Q: The target is bacterial dihydrolipoyl dehydrogenase.

Target sequence: MGLTEAQAQEKGLEVQVGKFPFTALGKAQVLAETAGFVKIVGDGKSGQILGVHIIGPRATDLIAVGGLAVELKASMEQLAETIFAHPTISEAVKEAAEDFLGRAIHLPQRKG

Starting minibinder: HRRRRRRVLELLAEAVRVAKERLEAYKRRLRDGGDEDFDPEEELEAILDALEEPTGEVARILSEDGDGNGIYLFLFTFPDMDIVIIFV

Structure prediction before any mutation:
Amino acid sequence: MGLTEAQAQEKGLEVQVGKFPFTALGKAQVLAETAGFVKIVGDGKSGQILGVHIIGPRATDLIAVGGLAVELKASMEQLAETIFAHPTISEAVKEAAEDFLGRAIHLPQRKG
Amino acid sequence: HRRRRRRVLELLAEAVRVAKERLEAYKRRLRDGGDEDFDPEEELEAILDALEEPTGEVARILSEDGDGNGIYLFLFTFPDMDIVIIFV
Repeated sequence: MGLTEAQAQEKGLEVQVGKFPFTALGKAQVLAETAGFVKIVGDGKSGQILGVHIIGPRATDLIAVGGLAVELKASMEQLAETIFAHPTISEAVKEAAEDFLGRAIHLPQRKG
Repeated sequence: HRRRRRRVLELLAEAVRVAKERLEAYKRRLRDGGDEDFDPEEELEAILDALEEPTGEVARILSEDGDGNGIYLFLFTFPDMDIVIIFV
């Protein structure tokens, strides 16, 4: 049941990615902790969350939101609609979900 | 069974080695100003991508053996930078 992104693609699943850099958050700028980003992976058809990856100084604190979401089998839409306190660094997780749904900053096309 | 466990340990050791080496290089380039081609955000993306392959393979191996609950978490912790990867 634990599928990697590659394993999901081998099984014909349409995988999509949302990303959000901490530099884009005002709270991260205030704290001078702007290195890194959130990457969230989901099924493009269902919006099911398939993976949450975080690199940054507070990744271990922020991952709890992702961990709970995958444990509860939450959808990307449910995560994007969740209320996050503002301003917080944890908003990056919400913004990555919004990016997955096409509702955040424009990202370059991923052609390799 | 014991051969698959050894492969898992080898993959994880390689992931730790890669993450440590690349993060140290990343920090040196930040400290030294880097060259004109250095983009810190792109380097962190590359580091995460490089860790996803070995951790994804570990998740695949554990999934095939029925050893997990379908959720796999990998944590790489360093003084100023943590990397957490969750596969479902």

A: Every structure and binding effect here is a computed prediction, presumably a reasonable guess, and none is measured.

Q: What happens when the binder takes Glu41 to Arg and Asp49 to Tyr?

A: It is predicted to bind far worse than the starting design, our reference. Asp49 forms a salt bridge with target Lys39, which tyrosine cannot replace, while Glu41 only grazes target Pro21 and Thr23. The lost charge pair may matter, but the variant cannot be placed reliably, so its contacts are unknown.

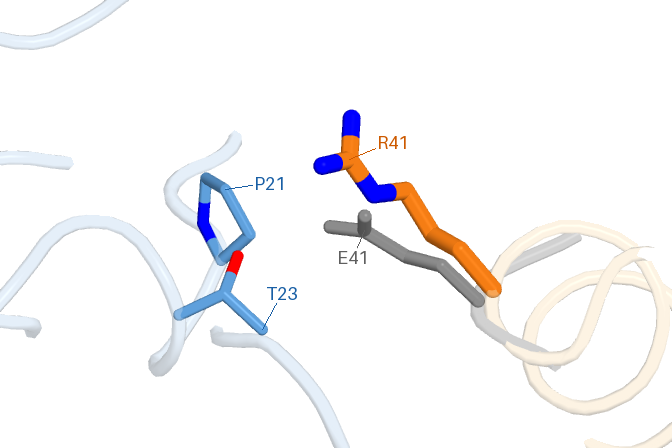
Glu41 to Arg, with the old side chain gray, the new one orange, and target Pro21 and Thr23 blue. Throughout, dashed lines are the polar contacts of just the one model drawn; only those that persist from model to model count as bonds in the text.

Q: How about Arg60 to Asp with Ser63 to Ile, in the binder's second helix?

A: The modelled interaction gets weaker. Position 60 trades a light touch on target Gln7 for a salt bridge with target Lys11, and position 63 has no lasting contact either way. These contacts do not explain the decline.

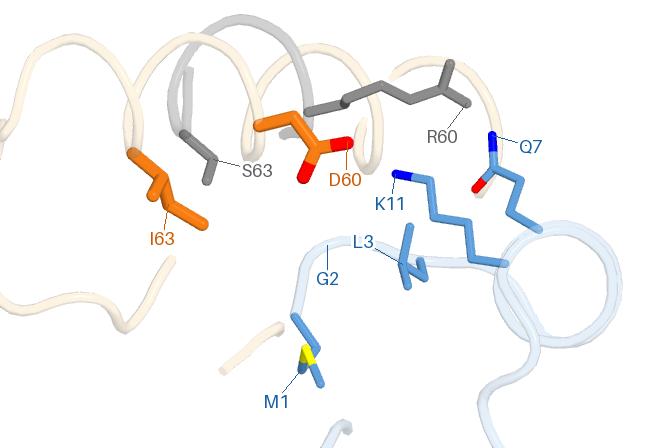
Arg60 to Asp and Ser63 to Ile, with target Met1, Gln7 and Lys11.

Q: And Ile86 to Val with Phe87 to Lys, in the second strand?

A: This variant comes out behind in the prediction. Val86 keeps the backbone hydrogen bond to target Val52 and the contacts with target Ile63 and Val70. Phe87 rests against target Thr4 and His53, whereas lysine only skims the surface, so losing the ring is the likelier cost.

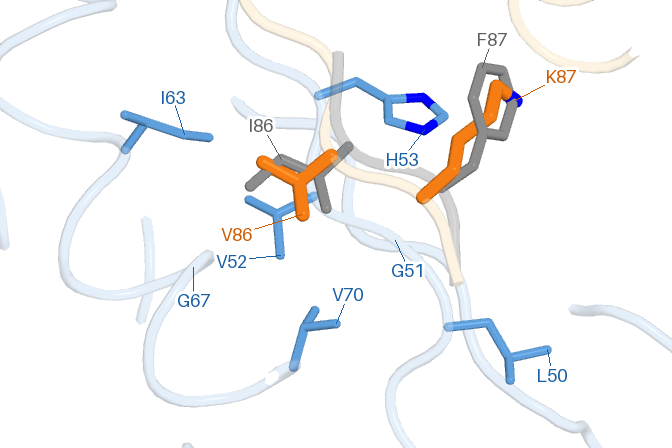
Ile86 to Val and Phe87 to Lys, with target Val52, His53, Ile63 and Val70.

Q: What do Ile71 to Lys and Ile85 to His do?

A: They are predicted to impair binding. Ile71, in a loop, lies against target Val70 and Glu71, and Ile85 against target His53. Lys71 hardly reaches that glutamate, and His85 has no steady partner. The binder shifts and loses its salt bridges to target Lys39, suggesting that one or both isoleucines help seat it.

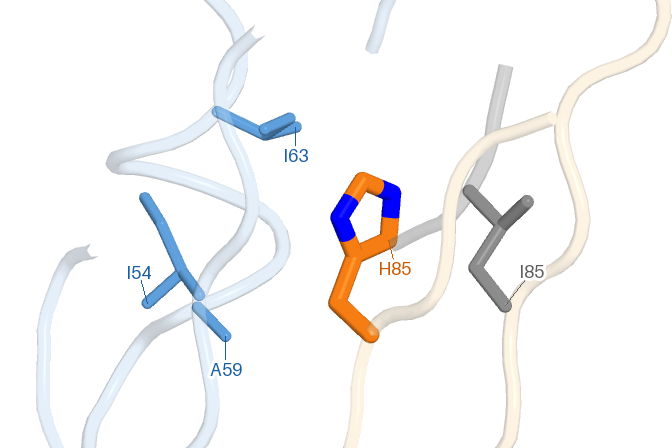
Ile85 to His, with the old binder laid onto the new pose beside target Ile54, Ala59 and Ile63.

Q: What about Val16 to Ala with Ser63 to Gln?

A: The pair is predicted to bind better and becomes the reference. Neither helical position contacts the target steadily, before or after, and binder Ile86 and Phe87 even lose contact with target Val70 and Thr4, respectively. The interface offers no clear reason for the gain.

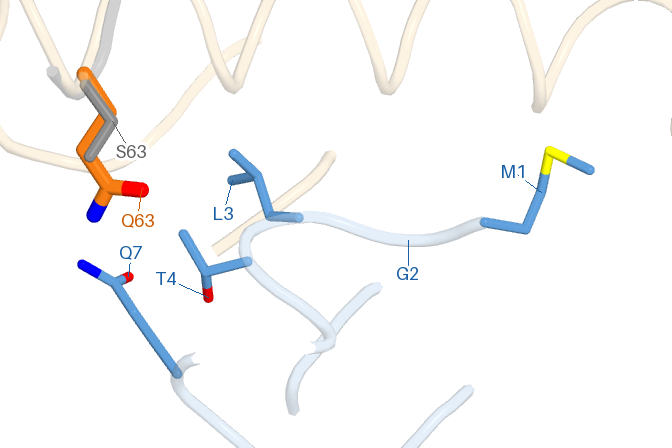
Ser63 to Gln, with target Met1 through Thr4 and Gln7.

Q: How do Leu44 to Lys and Val84 to Leu fare?

A: The modelled interaction gets much weaker. Leu44, on the second helix, covers target Ala35 and Ile55; lysine keeps the latter contact and hydrogen-bonds to the alanine's backbone. Leu84 retains the backbone bond to target Ile54 but loses valine's contacts with target Ala59 and Thr60. Charge on a nonpolar patch, extra bulk at 84, or both could be responsible.

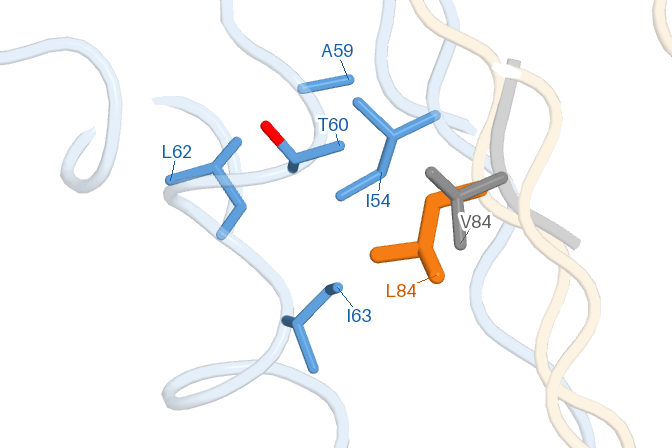
Val84 to Leu, with target Ile54, Ala59, Thr60 and Ile63.

Q: And Leu48 to Ile with Ile83 to Phe?

A: They come out far behind in the prediction. Position 48 still meets target Phe37 and His53 but exchanges target Lys39 for Ile55, which position 83 touches before and after. Binder Asp82 loses its hydrogen bond to target Thr60. Both substitutions stay hydrophobic, so the trouble may be shape.

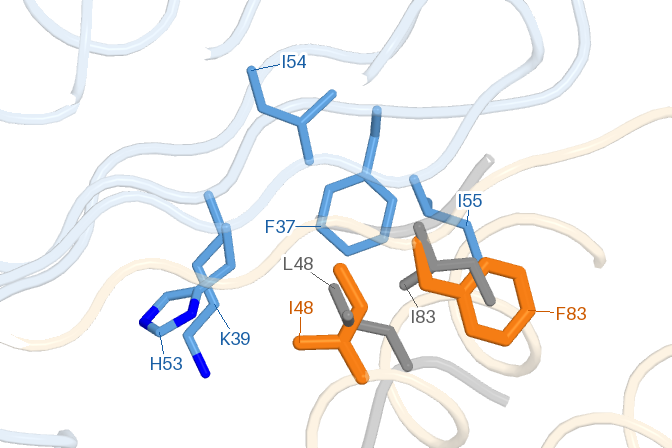
Leu48 to Ile and Ile83 to Phe, with target Phe37, Lys39, His53 and Ile55.

Q: What if Leu44 to Lys comes with Val84 to Met?

A: Predicted binding is far worse, and no dependable arrangement emerges to show what replaces the original nonpolar contacts. Both variants containing Lys44 also enlarge position 84, so the two effects cannot be separated.

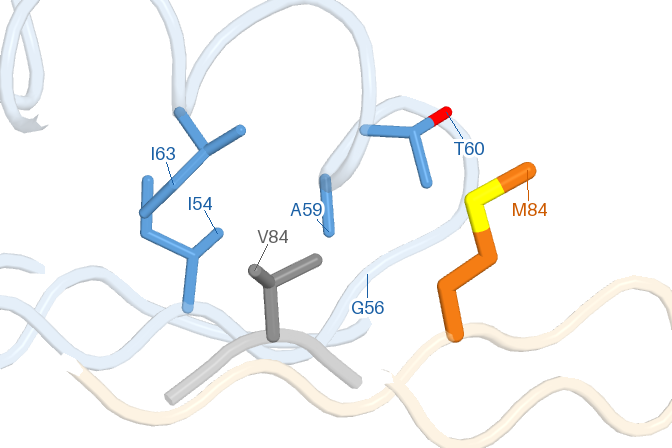
Val84 to Met, with the variant laid onto the earlier pose beside target Ile54, Ala59, Thr60 and Ile63.

Q: What comes of Val84 to Ala with Ile86 to Leu?

A: The modelled interaction gets stronger, making this the reference. Both positions keep their backbone bonds to the target strand. Ala84 gives up target Thr60 but still meets Ala59 and Ile63. Where the Ile86 side chain meets only target Ile63, leucine also reaches Val52, Gly66 and Val70. Elsewhere, binder Gln63 and Tyr72 settle against target Met1, and binder Asn69 hydrogen-bonds to target Glu71. The strand plausibly fits more snugly, though neither substitution can be credited alone.

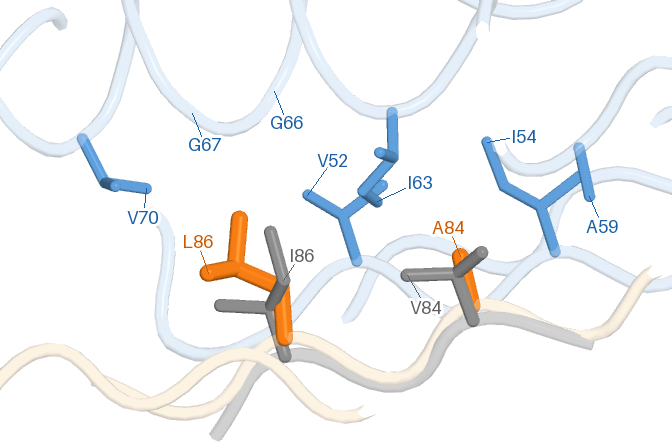
Val84 to Ala and Ile86 to Leu, with target Val52, Ala59, Ile63, Gly66 and Val70.

Q: How about Glu52 to Ala with Ala84 to Glu?

A: This is predicted to impair binding severely. Ala52 loses glutamate's salt bridge to target Lys39 and its contact with target His53. The strand pairing also slips: position 84 bonds to target Gly56 instead of Ile54, which now pairs with binder Leu86. Glu84 finds hydrogen bonds to the backbone of target Ala59 and Thr60, but is probably too large and polar for alanine's place.

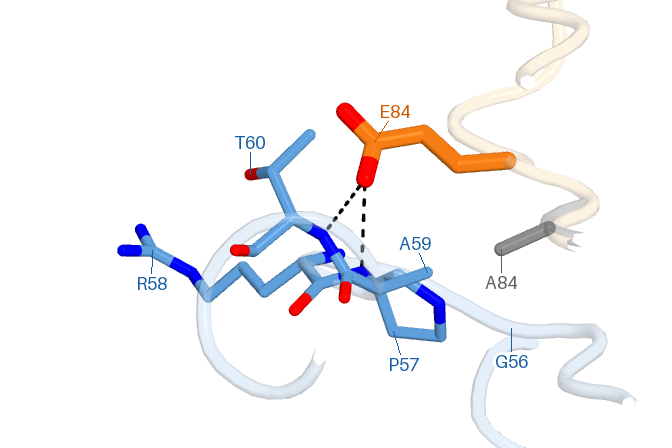
Ala84 to Glu, with the old binder laid onto the new pose beside target Gly56 through Thr60.

Q: And Glu52 to Gln with Gly66 to Ala?

A: The variant is predicted to bind worse. Neutral Gln52 leaves target Lys39 and His53 and merely brushes Thr4, while binder Glu45 takes up a bridge to that lysine. Binder loop position 66 has no stable contact in either form. The cost could lie in the rearranged helix contacts or in losing glycine's flexibility.

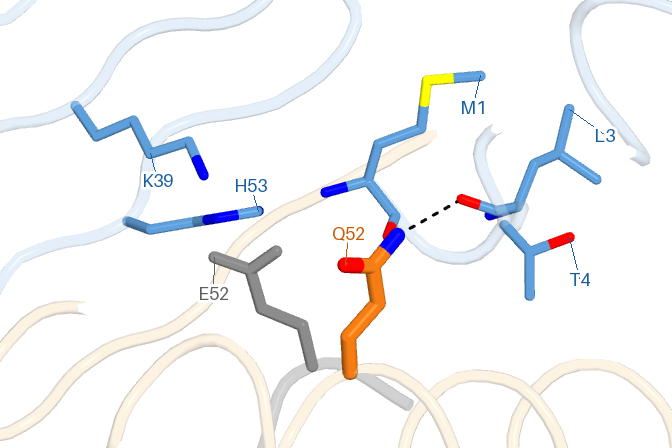
Glu52 to Gln, with target Thr4, Lys39 and His53.

Q: What do Glu42 to Leu and Glu53 to Leu change?

A: Predicted binding stays about level, so the reference stands. Position 42 has no steady partner either way, and position 53 goes from grazing target Thr4 and Gln7 to grazing only Thr4. The leucines apparently find little to bury themselves against.

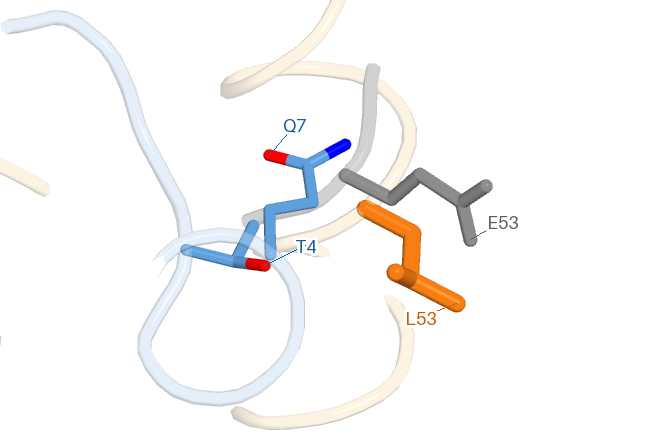
Glu53 to Leu, with target Thr4 and Gln7.

Q: What about Glu57 to Asn with Tyr72 to Leu?

A: That pair comes out behind in the prediction. Position 57 just moves its faint contact from target Gly2 to Gln7. In the first strand, Leu72 loses the ring's contact with target Met1, and hydrogen bonds from binder Arg60 and Asn69 to the target disappear. Tyrosine may help organize this edge.

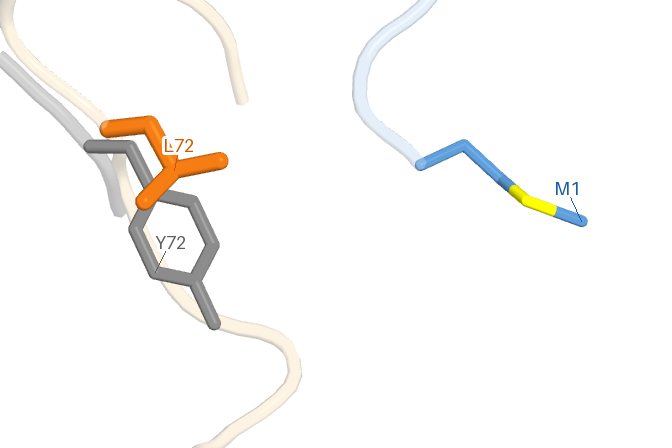
Tyr72 to Leu, with target Met1.

Q: And Tyr72 to Glu with Asp80 to Gln?

A: The modelled interaction weakens. Glu72 also loses target Met1, and loop residue 80 gives up a slight touch on target Pro57. The same hydrogen bonds vanish, despite new contacts from binder Leu73, Leu75 and Thr77. This fits a role for tyrosine without isolating it.

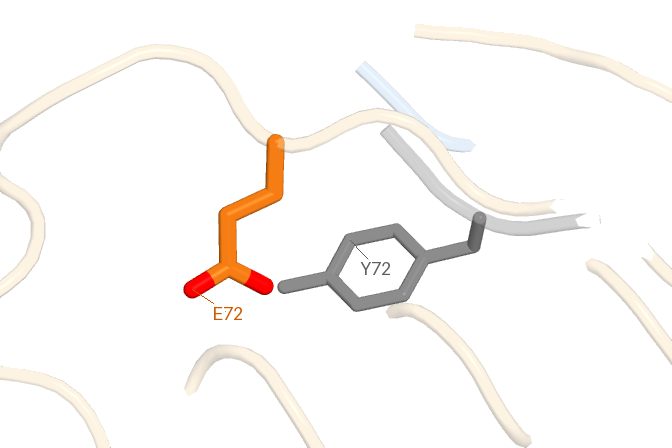
Tyr72 to Glu, with the old binder laid onto the new pose.

Q: How do Glu41 to His and Glu57 to Asp fare?

A: The prediction is essentially unchanged, and neither is kept. Glu41 has only glancing contacts, while histidine leans on target Phe37 without evident benefit. Position 57 remains peripheral, near target Gln7 instead of Gly2.

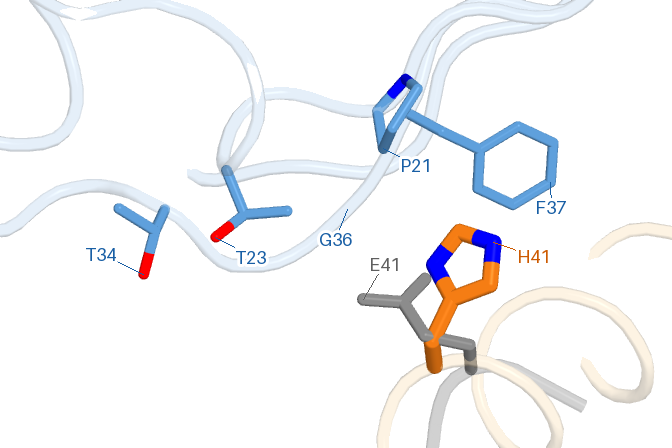
Glu41 to His, with target Thr23, Thr34, Gly36 and Phe37.

Q: What happens with Glu52 to Ala and Asp82 to Glu?

A: It is predicted to bind about as well as the reference, which stays. Ala52 loses the bridge to target Lys39, and binder Glu45 forms one instead. The longer Glu82 keeps aspartate's bonds to target Gly56 and Thr60, adding contacts with Pro57 and Arg58 and hydrogen bonds to the backbone of Ala59 and Thr60. Either these gains offset a loss, or Glu52 is dispensable.

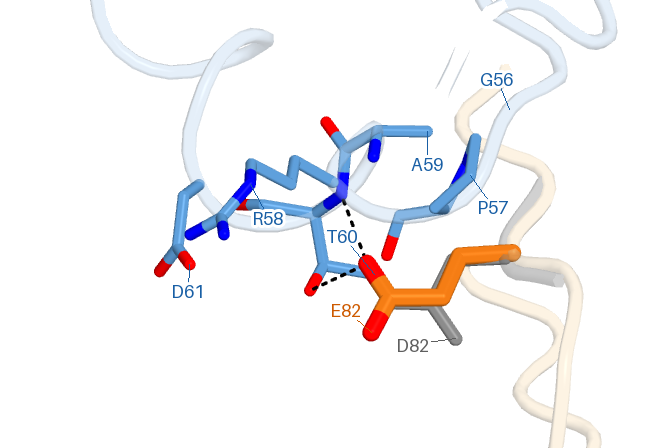
Asp82 to Glu, with target Gly56 through Asp61.

Q: Which design comes out best overall?

A: The one carrying Val16 to Ala, Ser63 to Gln, Val84 to Ala and Ile86 to Leu. It is predicted to bind far better than the start, with a confidently modelled interface.

Its sequence: HRRRRRRVLELLAEAARVAKERLEAYKRRLRDGGDEDFDPEEELEAILDALEEPTGEVARILQEDGDGNGIYLFLFTFPDMDIAILFV

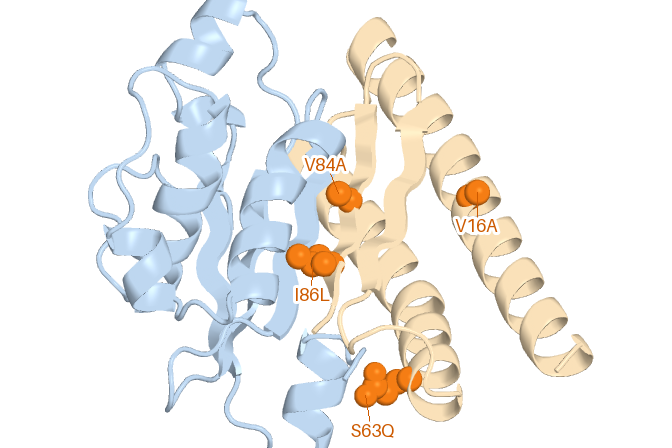
The final complex, with the target pale blue, the binder pale orange and the changed side chains as orange spheres.

Q: What does this target want from a binder?

A: The predictions favor a strand that extends the target's sheet, with binder positions 82, 84, 86 and 88 bonding to the backbone of target Gly56, Ile54, Val52 and Leu50. Small Ala84 together with Leu86 suits the neighboring nonpolar helix face, and an acidic residue at 82 reaches target Thr60.

Around that strand, they favor keeping the binder's hydrophobic Leu44, Leu48, Ile71, Ile83 and Ile85, aromatic Tyr72 and Phe87, and acidic helix residues facing target Lys19 and Lys39. They disfavor variants that enlarge position 84, put charge on the nonpolar contacts or reshape 48 and 83 together. Since the substitutions come in pairs, each single-position preference remains an inference.